Student: The target is dCTP deaminase from Aquificota: MILSDKKIEEYIEKNLIEISPFDKELQLQKNSIDIRTSNRYHRYPKDIELEIEMLDPRNPYMNILEQDYISDKGAVLEPRKFFIVESLEYIKVPENIAIYIQPKFRLARMGLQIVNTGWIESGFEGNLEICIYNANEMPIRIFPEMRVCHIFFEEIK

The starting minibinder is: SKKAIEAQINATLAQEVAIPRAATVVNEKIDAKILAYKQDKDDPKKNLKMIKKYKKERRGVVQAGDPELAILDAKLAELKAQLN

Structure prediction before any mutation:
Amino acid sequence: MILSDKKIEEYIEKNLIEISPFDKELQLQKNSIDIRTSNRYHRYPKDIELEIEMLDPRNPYMNILEQDYISDKGAVLEPRKFFIVESLEYIKVPENIAIYIQPKFRLARMGLQIVNTGWIESGFEGNLEICIYNANEMPIRIFPEMRVCHIFFEEIK
Amino acid sequence: SKKAIEAQINATLAQEVAIPRAATVVNEKIDAKILAYKQDKDDPKKNLKMIKKYKKERRGVVQAGDPELAILDAKLAELKAQLN
Repeated sequence: MILSDKKIEEYIEKNLIEISPFDKELQLQKNSIDIRTSNRYHRYPKDIELEIEMLDPRNPYMNILEQDYISDKGAVLEPRKFFIVESLEYIKVPENIAIYIQPKFRLARMGLQIVNTGWIESGFEGNLEICIYNANEMPIRIFPEMRVCHIFFEEIK
Repeated sequence: SKKAIEAQINATLAQEVAIPRAATVVNEKIDAKILAYKQDKDDPKKNLKMIKKYKKERRGVVQAGDPELAILDAKLAELKAQLN
């Protein structure tokens, strides 16, 4: 059962759901919470820097992701590239609450896709890793502290 | 006091924002140098070498934040434990 806004508020007040920082007026929606980008993200290197021809999903030692920061002028997400952006908010949910992620509709209309599985297992604790992909042919500028997605809370038996 | 702990959490979060912000000021200057070499057509081999050098320097600026951010992350975890 997906939590309503009143149930979300109740769970936050009772410390069953923790979100920090949290701005209720900005982030709380009817049955979801808007999540903001932080300054921190990872990206794959551009082609001229890439020394590996192929990613092998069976090789856990292949880590070619580069860490970067989003300036106040924003980071440019080029067509058919993606960023793995850390959420501004730390989130903790109990073992009976799972999380769904979807892009903000305004950004989805620009061709911004959330590449995540869409599901975060119950009992999650930490900052979200939000994989954003530009499906458009135009670059998209990503700012720090920008509401990029919203999350829904579902009770699990 | 719960109010005092919450104030420390907020101050620590502000510090975690400040570290990347300072690094981006430095990186904007490095990015300008990289762009200049990308637009320069006079010596392609030298320009590629300089681009690689500045990209390495740029990664170093980002990586230098890791120890400070790790300290702040640990401080946040401790403060949040005191709140509970």

All structures and effects on binding here come from a prediction model, not from laboratory tests.

The first edit is R21->N, in binder helix 1, where the arginine forms a salt bridge with target D72. Should it go into affinity maturation?

Tutor: No; it is predicted to undermine binding severely, so the start remains the running best. The model cannot place this design reliably. Asparagine is short and neutral, so losing the charge pair may contribute.

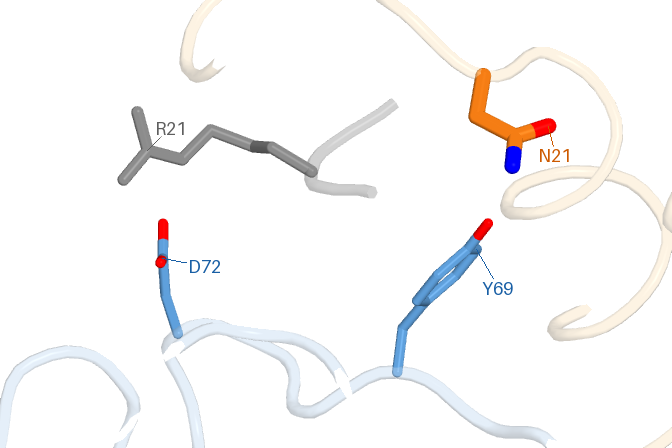
R21->N laid onto the earlier pose near target Y69 and D72, with the old side chain gray, the new one orange and target residues blue. Here and below, any dashes link polar atoms that lie close in one sampled model; the text counts only contacts that most of the models share.

Student: Binder K80, in helix 2, only grazes target S20 and Y90. With K80->H, does the binder hold on any differently?

Tutor: Yes, it is predicted to hold on far better, and this becomes the running best. H80 hydrogen-bonds to target E18 and rests against Y90, probably because its polar ring suits both strand residues. Binder K2 also gains a hydrogen bond to target N15, and binder N84 meets target K92.

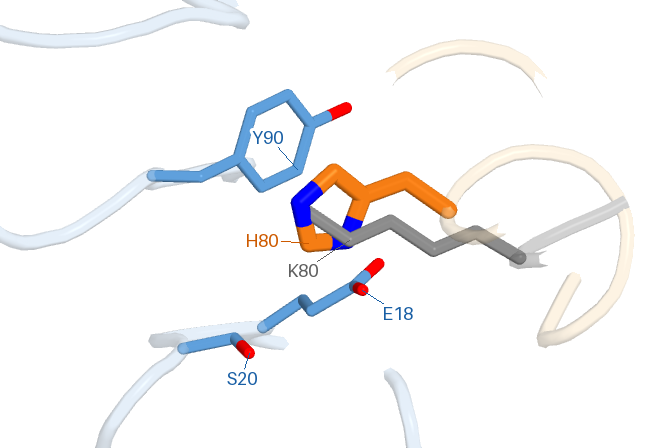
K80->H beside target E18, S20 and Y90.

Student: Binder E6, in helix 1, has no lasting contact with the target. Does E6->Y disrupt association?

Tutor: Yes, modelled association is badly disrupted, and the edit is dropped. No dependable bound arrangement emerges, and the contacts do not explain the loss.

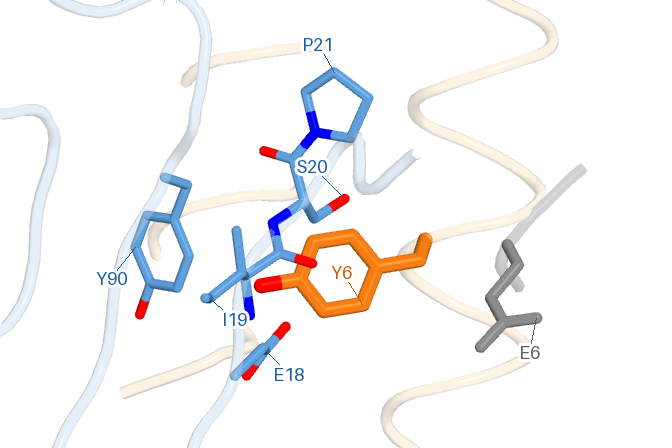
E6->Y laid onto the earlier pose near target E18, S20, P21 and Y90.

Student: Binder P20, in helix 1, lies against target N39 and Y69. Is binding better after P20->V, or not?

Tutor: Better, yes, in the prediction, so V20 joins the running best. Valine touches the same residues, and may help by restoring the helical backbone hydrogen bond that proline cannot donate. Binder K2 gains a hydrogen bond to the backbone of target I12 and binder L83 meets target E18, though binder R59 loses its salt bridge to target E66.

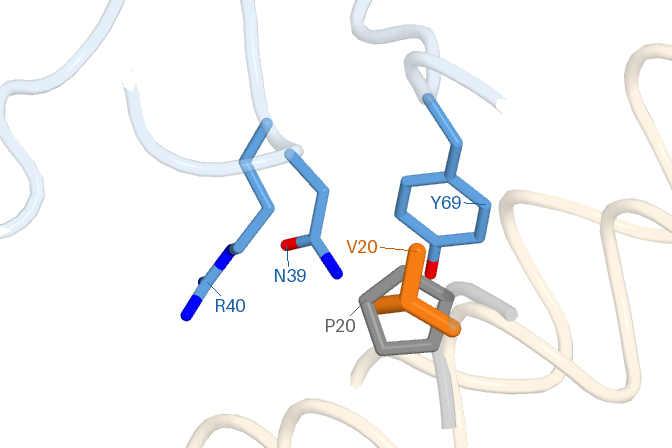
P20->V beside target N39, R40 and Y69.

Student: Binder D73, in helix 2, makes a salt bridge with target R40. Should D73->P be taken forward?

Tutor: No; predicted binding falls sharply. The bridge disappears, as do contacts from binder K2, E28 and L69, despite new salt bridges from binder K55 and R59. Proline removes the charge and probably distorts the helix too.

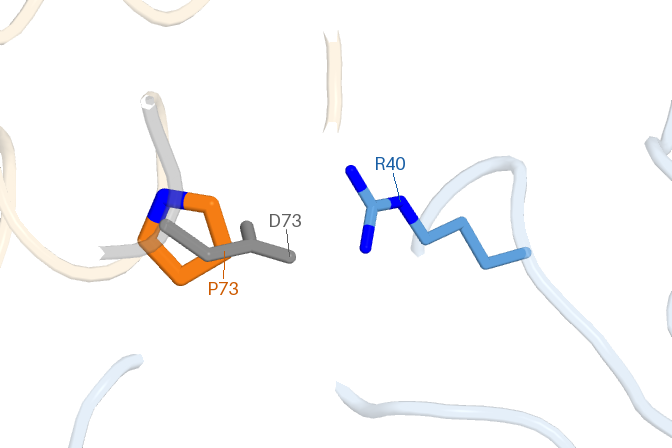
D73->P beside target R40.

Student: Binder L83, late in helix 2, leans on target E18. Does L83->F change the binder's hold?

Tutor: Not really; the predicted hold is about the same, so leucine stays. Phenylalanine also touches target E18, while binder N84 stops packing against target K92. The larger ring seems to add little.

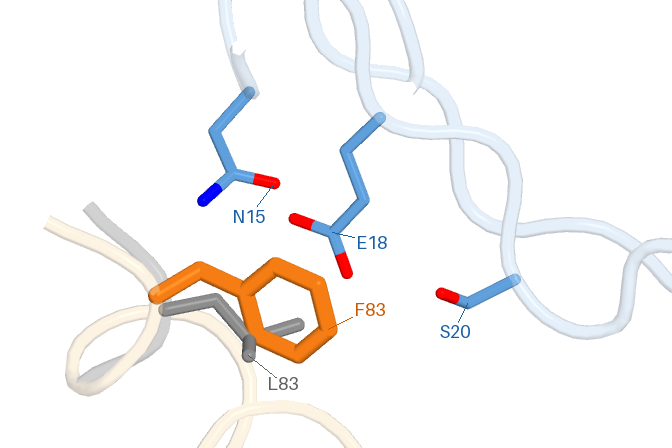
L83->F beside target N15, E18 and S20.

Student: Binder K55, in helix 2, has no consistent partner on the target. Does K55->Y disrupt association?

Tutor: No, association is predicted to improve, making this the running best. Y55 lies against target K46, I48 and E49; its ring plausibly covers the isoleucine and the carbon stems of the charged neighbors. Binder I51 now reaches target I48 too, and binder R59 regains its bridge to target E66.

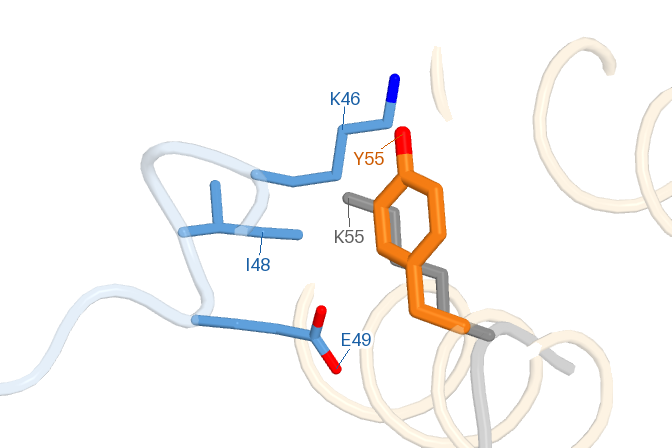
K55->Y beside target K46, I48 and E49.

Student: Binder E16, in helix 1, forms a salt bridge with target R40. Is binding better after E16->Q, or not?

Tutor: Not better; computed binding is essentially unchanged, and E16 stays. Neutral glutamine only brushes target R40. That bridge may be dispensable because binder D73 pairs with the same arginine.

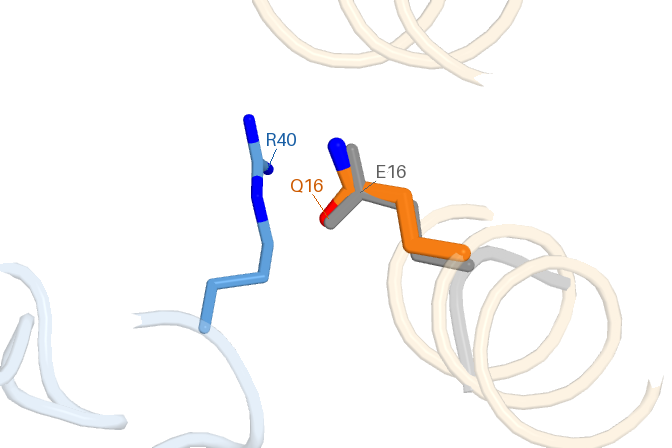
E16->Q beside target R40.

Student: Binder V62, in helix 2, sits against target strand residues Q67, D68 and Y69, with a backbone hydrogen bond to Y69. Should V62->I go into affinity maturation?

Tutor: It is optional; predicted binding seems unaffected, and the running best keeps valine. Isoleucine, similarly branched and nonpolar, preserves those contacts, which probably explains the tolerance. Target R40 trades packing with binder L69 for binder V20.

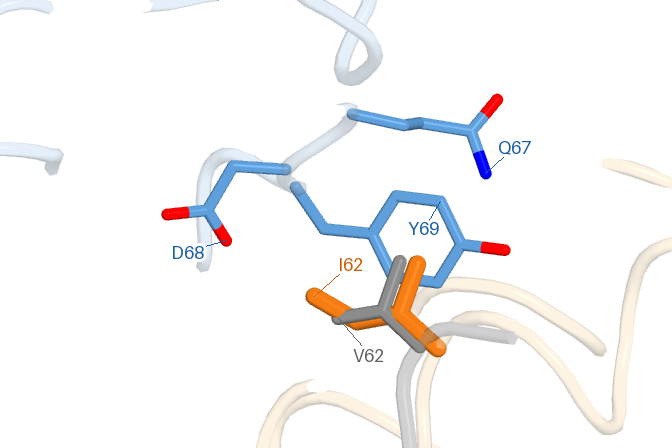
V62->I beside target Q67, D68 and Y69.

Student: Binder K2, early in helix 1, hydrogen-bonds to target N15. If we swap in K2->R, is the hold any different?

Tutor: Not really; it is expected to be much as before, so lysine stays. Arginine bonds to the same loop residue, suggesting that either long, positive donor serves.

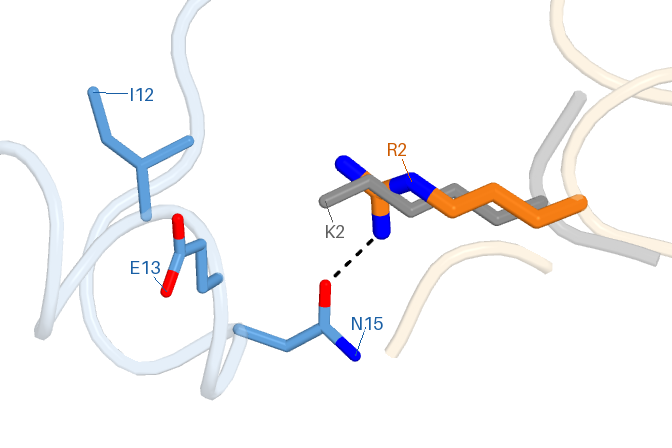
K2->R beside target I12, E13 and N15.

Student: Binder K52, in helix 2, rests on target I48. Does K52->Y disrupt association?

Tutor: Yes, severely in the prediction, and the edit is left out. The model finds no trustworthy placement, so the cause is uncertain. A rigid ring may not fit where flexible lysine does.

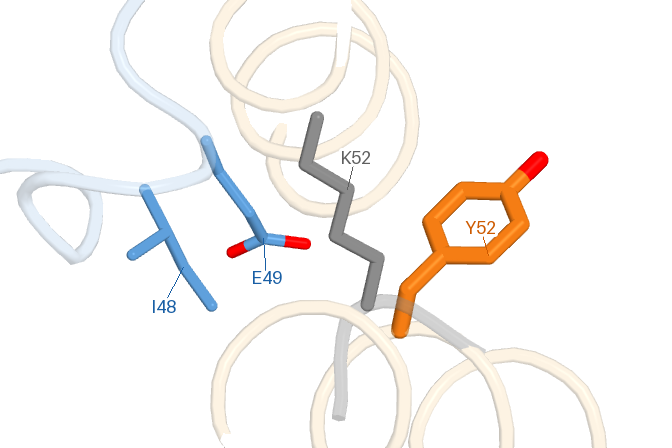
K52->Y laid onto the earlier pose near target I48 and E49.

Student: Back at binder L83, which touches target E18, is binding better after L83->I, or not?

Tutor: It is predicted to be far worse, so leucine remains. There is no reliable complex to inspect. Leucine and phenylalanine both branch farther from the backbone than isoleucine, which might suit this helix end, but the size of the loss is unexplained.

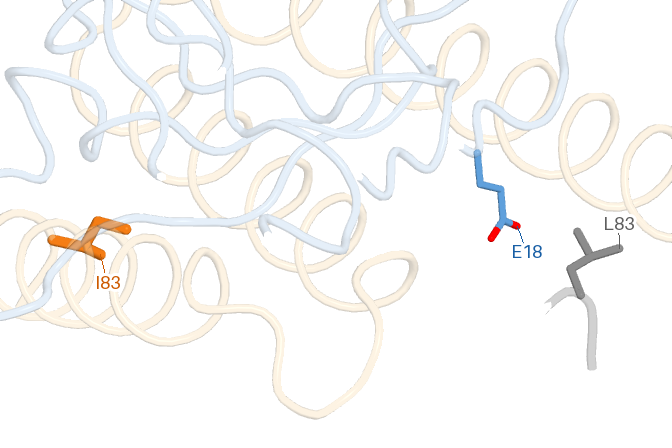
L83->I laid onto the earlier pose near target E18.

Student: R21->V replaces the binder arginine that pairs with target D72. Should it be taken forward?

Tutor: No; it seems to weaken modelled binding. Valine finds no stable partner, and binder L48, I51 and K52 all leave target I48, although binder Y55 and R59 gain contacts with target D47. Both asparagine and valine fare worse than arginine, suggesting that its reach and charge matter.

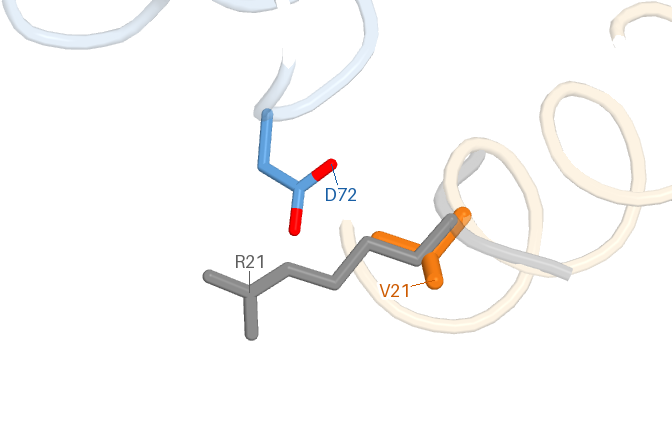
R21->V beside target D72.

Student: Binder N84, just beyond helix 2, hydrogen-bonds to target K92. Does N84->Y alter the hold?

Tutor: Not really; the computed hold is similar, and asparagine stays. Tyrosine lies against target K92, so packing may compensate for the lost hydrogen bond.

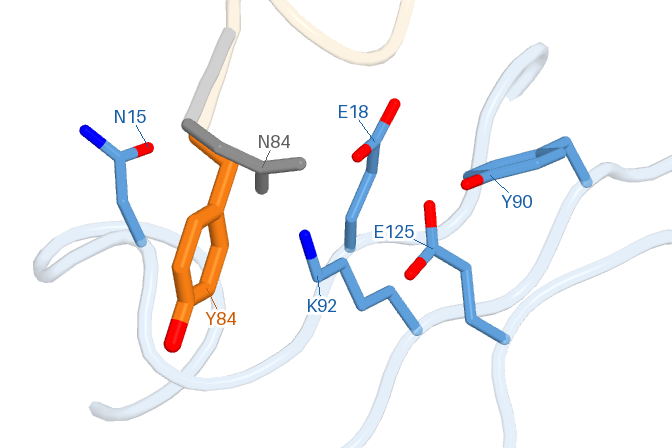
N84->Y beside target N15, E18, Y90 and K92.

Student: Binder L48, in helix 2, touches target I48. Does L48->E disrupt association?

Tutor: No, predicted association is about the same, and leucine is kept. Glutamate still touches target I48, presumably through its carbon stem, with its charge left in water.

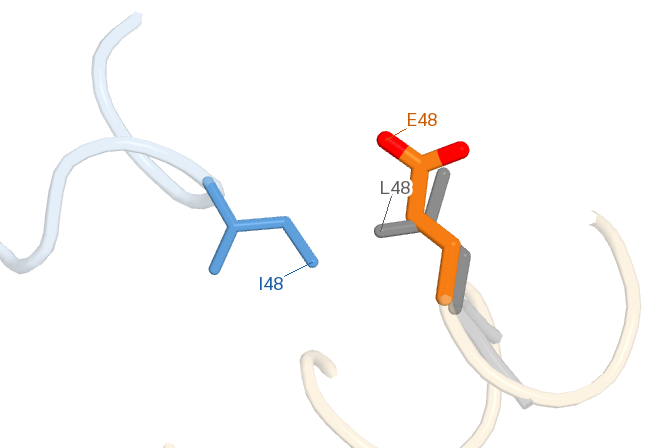
Binder edit L48->E beside target I48.

Student: Which design is best overall?

Tutor: The one carrying K80->H, P20->V and K55->Y. Its interface is modelled confidently, and it is predicted to bind far better than the start: SKKAIEAQINATLAQEVAIVRAATVVNEKIDAKILAYKQDKDDPKKNLKMIKKYYKERRGVVQAGDPELAILDAKLAELHAQLN

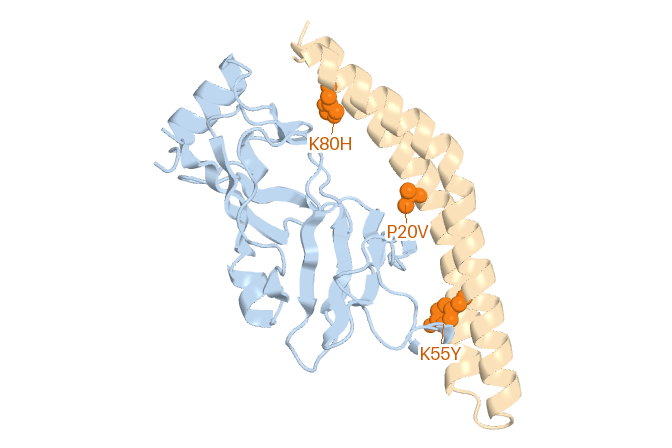
The final complex, with the target pale blue, the binder pale orange and side chains that differ from the start as orange spheres.

Student: What does this target want from a binder?

Tutor: The predictions favor a polar ring at binder position 80 against target E18 and Y90, an aromatic side chain at binder 55 over target I48, and valine rather than proline at binder 20. Target Y69 appears central, contacted by binder V20, A23, T24, V62 and L69. The predictions also favor keeping binder R21 opposite target D72 and binder D73 opposite target R40, although a proline edit cannot separate charge from helix shape.

On the binder, positions 2, 16, 48, 62 and 84 tolerate the replacements tried, and 83 accepts leucine or phenylalanine. The predictions disfavor short neutral side chains at 21, tyrosine at 6 or 52, isoleucine at 83, and proline at helical positions 20 and 73.